# A nanobody against the loop and strand surface of PilZ

A loop phenylalanine, accompanied by a tryptophan on a nearby strand, marks the site considered here on the pilus assembly protein PilZ from Chromatiales. The binder is a nanobody (VHH).

Target sequence: MAAGGGLGGGMIHHNIPDKDTLYKSYMPFVKNGGLFIPGHTHIPMGKEIFLTLTLMGSAERLAVASKVVWVTPQGAQSGKTAGIGVQFGRMDQGRTRKQIETYLAGALEKETPTYTM

Starting nanobody sequence: QVQLVESGGGMVQPGGSLRLSCAASGFTFREAVMSWVRRAPGKGPEWVSTIMPNNGNTNYADSVKGRFTISRDNAKNTLYLQMNSLKPEDTALYYCAAYDPSFGSRHWGQGTQVTVSS

Co-folded model of the target and the binder:
Amino acid sequence: MAAGGGLGGGMIHHNIPDKDTLYKSYMPFVKNGGLFIPGHTHIPMGKEIFLTLTLMGSAERLAVASKVVWVTPQGAQSGKTAGIGVQFGRMDQGRTRKQIETYLAGALEKETPTYTM
Amino acid sequence: QVQLVESGGGMVQPGGSLRLSCAASGFTFREAVMSWVRRAPGKGPEWVSTIMPNNGNTNYADSVKGRFTISRDNAKNTLYLQMNSLKPEDTALYYCAAYDPSFGSRHWGQGTQVTVSS
């Protein structure tokens, strides 16, 4: 990772191997959508990065300019994964968010209490 | 274990105000990303606002920016949503949500109904 030099946080290539990992990594509560990526914890809050995302079993590659909006440092609480959360950029026009939500096939809606209440 | 209990909903005329509260327990509240999400009749969930832990940075959906204010009180483990200048399209069941991306965990309350009609 070329953090701290030249182009800021640089380019991040990230592969999500299964739907459960995608579900846990997806940040629906971030404007335009977001994604938690393990590692890269030295990239500071607010830094822009370019994300290339591969989802399991798909030939599609998603490319989206993003901004770091969350950092979990090394040595955090037991059970926490060190990493960064990135917010998808406005220029993506919701394409990455929509693709992820389609892949999750309504799993996010099943979490709302209207199904369990 | 994790509990999120919303309150403060009700009926209000257009232009009115409401303040929603969400009492949280069973997790480290001050370290969680807290959000409000709403579900209008016949629609899927719509993100409304998020407040980040630590520095309290906030974000809002364009449809509510300038009218709604999210806040949190870490001493009371309580999340708030001040809703001003309410419109009929704000009618929805409002859910409190807690998310910690480092655990990959999400939790929801049962919601509190907000109805805006003349």
């Amino acid at each position: 990772m070329a953090a701290g030099g030249g182009l800021g946080g640089g380019m991040i290539h990230h592969n999500i191997p299964d739907k459960d990992t995608l579900y846990k990594s997806y940040m629906p509560f971030v404007k335009n959508g977001g994604l938690f990526i393990p590692g890269h914890t030295h990239i500071p809050m607010g830094k822009e990065i370019f994300l290339t995302l591969t989802l399991m079993g798909s030939a599609e590659r998603l490319a989206v300019a993003s901004k770091v909006v969350w950092v979990t440092p090394q040595g955090a609480q037991s059970g926490k994964t060190a990493g960064i959360g990135v917010q998808f950029g406005r220029m993506d026009q919701g394409r990455t968010r929509k693709q992820i939500e389609t892949y999750l096939a309504g799993a996010l809606e099943k979490e709302t209490p209207t199904y369990t209440m | 274990q994790v509990q999120l209990v919303e309150s403060g909903g009700g009926m209000v005329q257009p232009g009115g105000s409401l303040r929603l509260s969400c009492a949280a327990s069973g997790f480290t509240f001050r370290e969680a990303v807290m959000s409000w999400v709403r579900r209008a009749p016949g629609k899927g969930p719509e993100w409304v606002s998020t407040i980040m832990p630590n520095n309290g940075n906030t974000n809002y959906a364009d449809s509510v920016k300038g009218r709604f204010t999210i806040s949190r009180d870490n001493a009371k483990n309580t999340l708030y949503l001040q809703m001003n200048s309410l419109k009929p399209e704000d009618t929805a069941l409002y859910y409190c949500a807690a998310y910690d991306p480092s655990f990959g965990s999400r939790h929801w309350g049962q919601g509190t109904q907000v109805t805006v009609s003349s």

All structures and binding effects described here are computed, not measured. Residues are numbered sequentially along each chain, without an antibody scheme. Each design is made from the parent sequence, meaning the best one so far.

## CDR1 and CDR3 around target F29 and W70

The first design combines S35T and S102D. S35 in CDR1 rests against target F29, while S102 in CDR3 contacts target F36, T72 and K80 and hydrogen-bonds through its backbone to T81. Predicted affinity is far lower, and the nanobody cannot be placed reliably. Either the branched threonine or the charged aspartate may fit poorly where a serine sat.

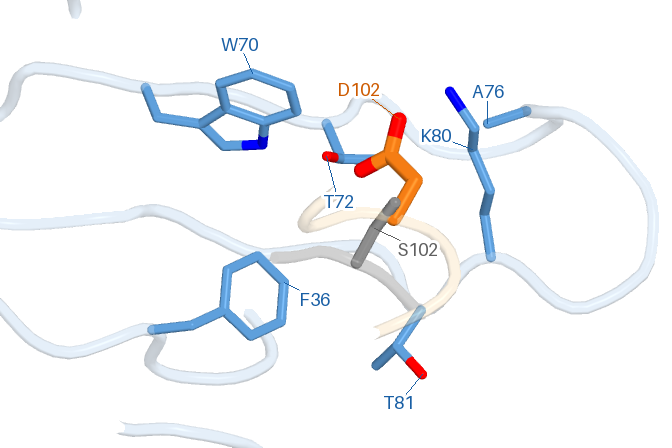
S102D is overlaid on the parent pose near target F36, T72, K80 and T81, with the old side chain gray, the new one orange and target residues blue. Each close-up shows one of several predicted models, with close polar atoms joined by dashes; some don't hold up in repeat predictions, and the text doesn't count them.

S35Y alone puts an aromatic ring in place of the serine beside target F29. This design is expected to be a much weaker binder. Its binding mode is uncertain, but tyrosine may lack room in the starting arrangement.

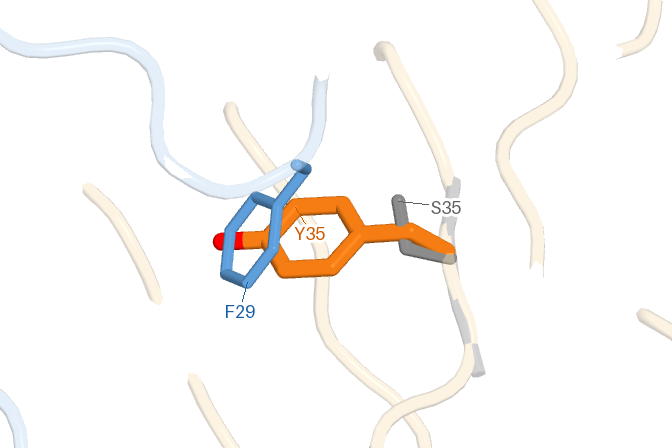
S35Y is superimposed on the parent pose beside target F29.

The next design pairs P53A in CDR2 with Y99I in CDR3. P53 touches target W70, and Y99 contacts target M27 and F29 while hydrogen-bonding to the Y26 backbone. The pair underperforms in silico and yields no dependable complex. Both side chains shrink and the tyrosine hydroxyl disappears, so lost packing or hydrogen bonding could be responsible.

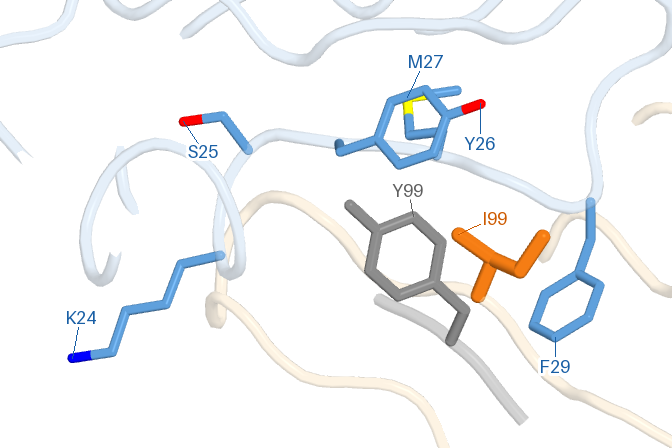
Y99I is shown with target Y26, M27 and F29.

S35D and F103T alter the serine at target F29 and a CDR3 ring lying against target G79 and K80. Together they are expected to hurt severely, and the pose is unresolved. Burying a carboxylate beside phenylalanine is plausibly costly, although removal of the ring may contribute.

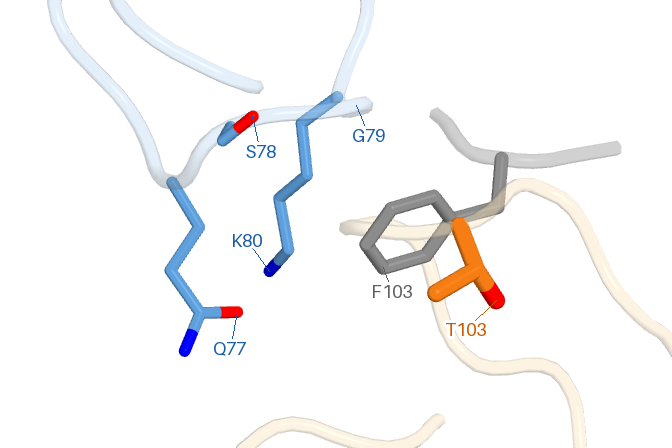
F103T is laid onto the parent pose beside target Q77 through K80.

S35R brings a long, positively charged side chain to the same contact with target F29. Predicted affinity is again far lower, with no trustworthy placement. Both the size and the charge of arginine probably suit this nonpolar contact poorly.

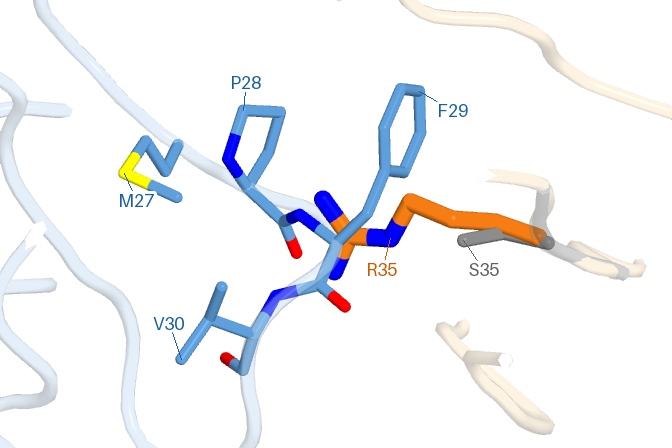
S35R is overlaid on the parent pose near target M27 through V30.

## CDR3 beside target K24 and K80

G104Y adds a ring to a CDR3 position that only grazes target K24. Predicted affinity is essentially unchanged. The tyrosine lies against target K24 and F36, and binder D100 gains contact with target W70, but these additions bring no evident benefit.

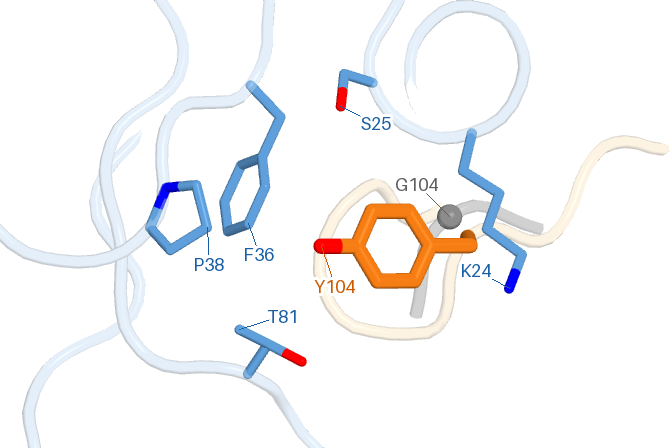
G104Y is shown among target K24, S25, F36, P38 and T81.

F103Y with G104F modifies both the ring against target G79 and K80 and the glycine near K24. The design performs about as well in silico as the parent sequence, which is still the starting nanobody. Y103 adds a hydrogen bond to target Q77, and F104 reaches target K24, F36 and T81. Binder P101 loses its contact with target M27, possibly offsetting these gains.

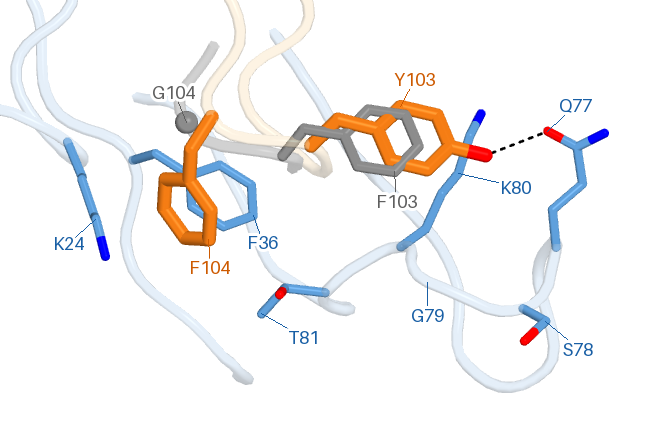
F103Y and G104F appear with target K24, F36 and Q77 through T81.

## CDR2 and CDR1 along the target loop from F29 to K31

N59E changes a CDR2 asparagine that makes only marginal contact with target K31. The mutation is expected to help and enters the parent sequence. E59 hydrogen-bonds to the target K31 backbone and to Q87, suggesting that the longer side chain reaches donors that asparagine cannot.

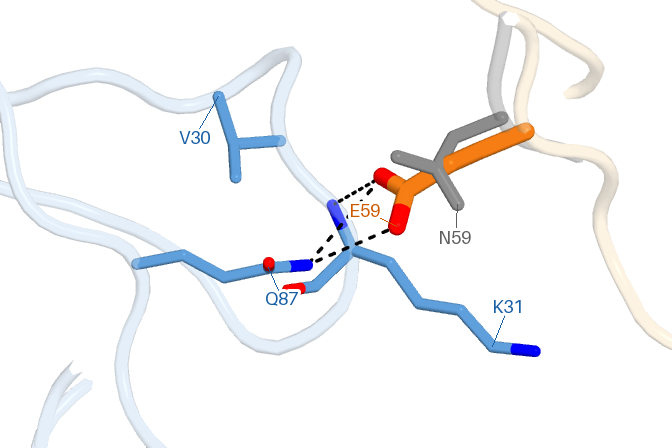
N59E is shown with target V30, K31 and Q87.

V33F and S35Y enlarge two CDR1 residues, which touch target W70 and F29, respectively. This design is expected to be a much stronger binder, and both mutations are carried forward. The pose shifts: F33 spans target M27, F29, V30, V69 and W70, while Y35 contacts F29 and M117 and hydrogen-bonds to the M117 backbone. Binder T50, M52 and Y60 gain contacts along the target loop, whereas binder V37 and A97 leave F29.

The contrast with S35Y alone suggests that F33 fills a hydrophobic patch and favors an orientation with room for tyrosine. However, V33F is not tested alone, and E59 is now present too.

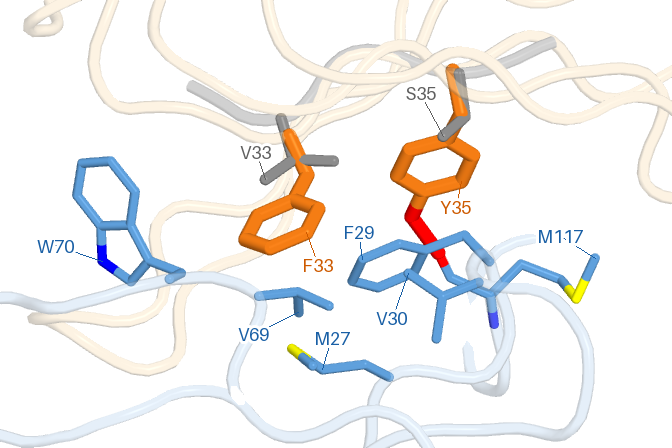
V33F and S35Y are shown with target M27, F29, V30, V69, W70 and M117.

## Contacts at target F36, W70, F29 and Y23

P101Y replaces the CDR3 proline seated against target F36 and W70. Predicted affinity is lower. Tyrosine keeps both partners and adds target T72 and K80, but the backbone hydrogen bond between binder S102 and target T81 is lost, as is that from binder Y60 to target K31. Proline may hold a loop shape worth more than the extra contact.

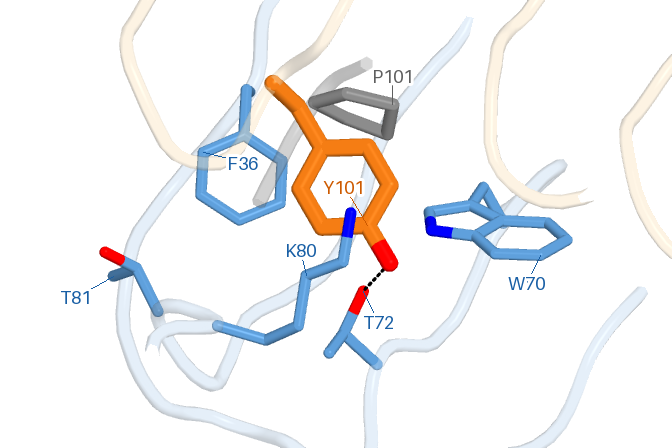
P101Y appears beside target F36, W70, T72, K80 and T81.

F103Y, now alone, adds a hydroxyl to the ring against target G79 and K80. It is expected neither to help nor to hurt, and is not retained. The ring keeps the same partners, suggesting that the hydroxyl adds little, while binder W47 loses contact with target K31.

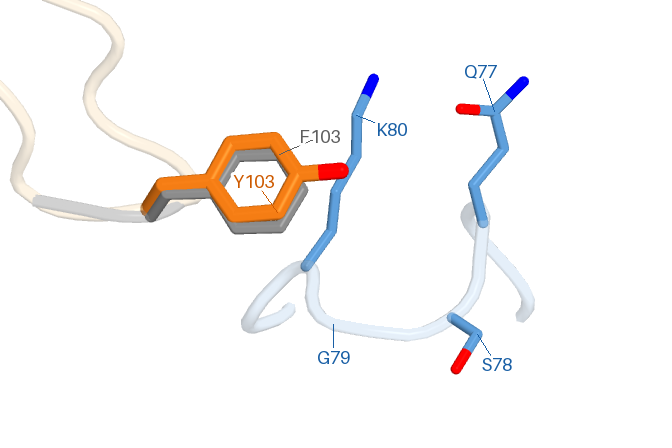
F103Y is shown beside target Q77 through K80.

Y35S and N54G remove the tyrosine at target F29 and M117 and a CDR2 side chain touching target W70. The design underperforms by a wide margin in silico. S35 retains only F29, G54 makes no stable contact, and binder F33 loses target F29. Gains elsewhere, including a salt bridge from binder D100 to target K80, do not compensate. This fits cooperation between F33 and Y35, although N54G may share responsibility.

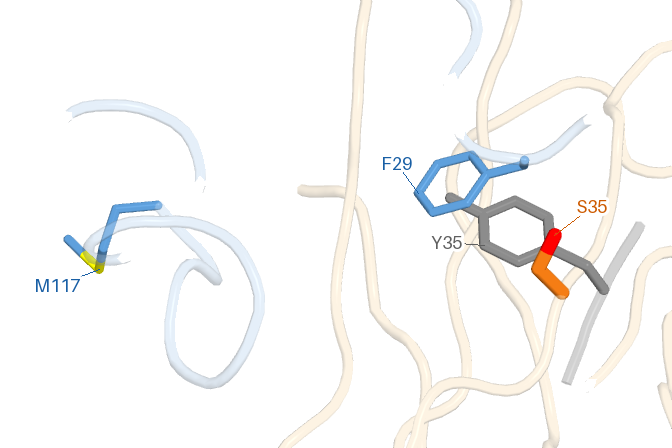
Y35S is shown with target F29 and M117.

R106L replaces a CDR3 arginine that lies against target Y23 and hydrogen-bonds to the backbones of Y23 and Y26. Predicted affinity is much lower, and no reliable pose emerges. A leucine side chain cannot donate hydrogen bonds to backbone carbonyls, which likely explains the loss.

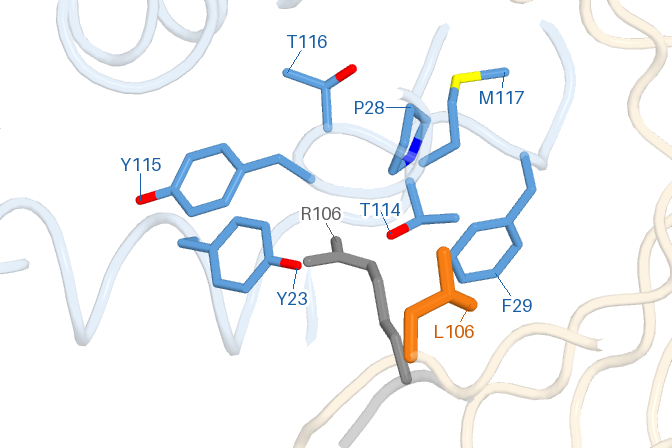
R106L is superimposed on the parent pose near target Y23, P28, F29 and T114 through M117.

P101M puts a flexible side chain in place of the proline at target F36 and W70. A much weaker binder is expected. Methionine touches both rings, but the pose shifts, with binder F33 and M52 leaving target V30 and binder E59 no longer resting against K31. As with P101Y, the cost appears to spread beyond the mutated position.

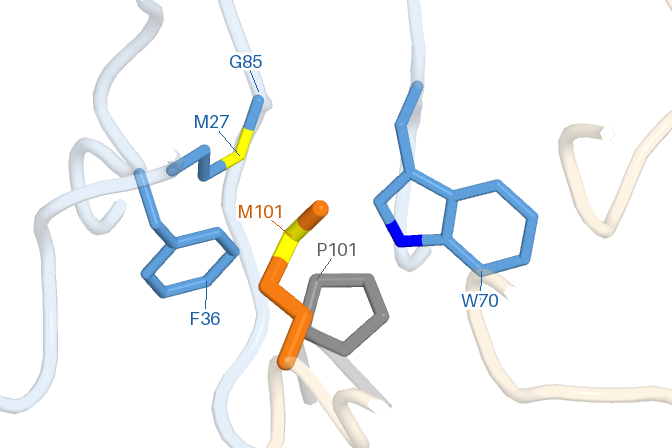
P101M appears with target M27, F36, W70 and G85.

## The target V30 and V69 patch and the interface rim

F33Q and E59V change the ring spanning target M27, F29, V30, V69 and W70 and the glutamate bonded to target K31 and Q87. The pair is expected to hurt greatly, and the complex cannot be modelled with confidence. A polar amide probably suits the hydrophobic patch poorly, and valine cannot form side-chain hydrogen bonds, but the two effects are not separated.

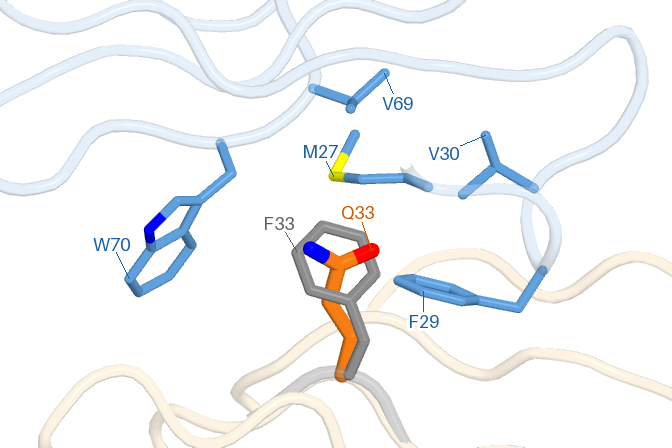
F33Q is overlaid on the parent pose among target M27, F29, V30, V69 and W70.

M52F and G104Y place rings at a CDR2 position touching target V30 and V69 and at the glycine that skims target K24. This design outperforms the parent sequence in silico and replaces it. F52 keeps both valine contacts, and Y104 meets target K24, S25, F36 and T81. Since G104Y is neutral in the starting nanobody, the gain may reflect a closer fit by F52, a better setting for Y104 in the shifted pose, or both.

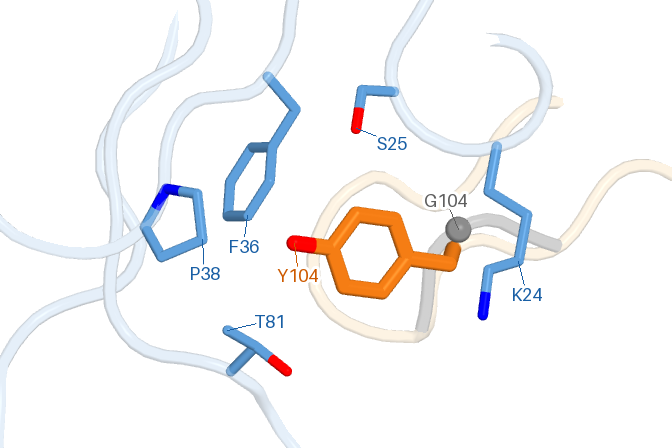
G104Y is shown with target K24, S25, F36, P38 and T81.

N57D and F103Y alter a CDR2 residue with no persistent target contact and the ring against target G79 and K80. Predicted affinity stays about level, so neither is kept. D57 remains unengaged and Y103 keeps the same partners, consistent with the lack of change.

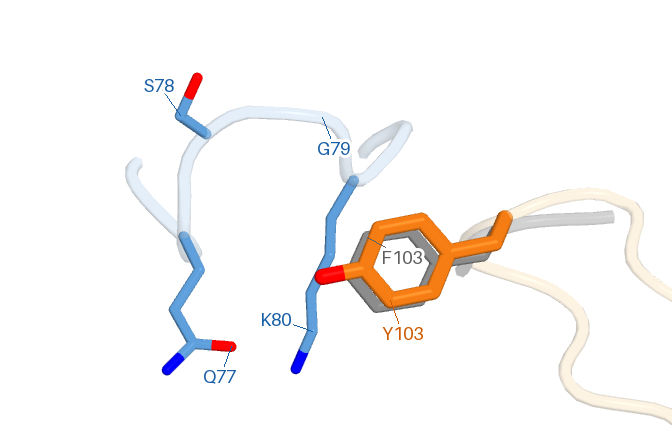
F103Y appears alongside target Q77, S78, G79 and K80.

## The interface as a whole

The best design carries V33F, S35Y, M52F, N59E and G104Y. Its interface is modelled with confidence, and its predicted affinity is far higher than that of the starting nanobody.

Final nanobody sequence: QVQLVESGGGMVQPGGSLRLSCAASGFTFREAFMYWVRRAPGKGPEWVSTIFPNNGNTEYADSVKGRFTISRDNAKNTLYLQMNSLKPEDTALYYCAAYDPSFYSRHWGQGTQVTVSS

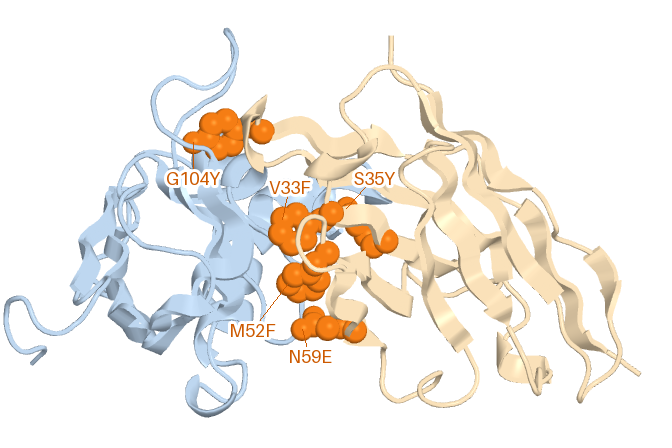
The final complex shows the target in pale blue and the binder in pale orange, with side chains that differ from the start as orange spheres.

The predictions favor aromatic coverage of target F29, V30, V69 and W70, supplied by binder F33 together with Y35 and extended by F52, which is favored in combination with Y104 at target K24 and F36. Around this core, they favor polar side chains long enough to reach the target backbone: glutamate at binder position 59 for K31, and arginine at 106 for Y23 and Y26. Proline is preferred at binder position 101, while 103 accepts phenylalanine or tyrosine.

The predictions argue against charge at binder position 35, tyrosine there as a lone change, larger replacements for P101, and leucine at 106. They also disfavor making position 33 polar while making 59 nonpolar. Added contact alone is no assurance of higher predicted affinity, particularly when it disturbs the backbone hydrogen bonds already in place.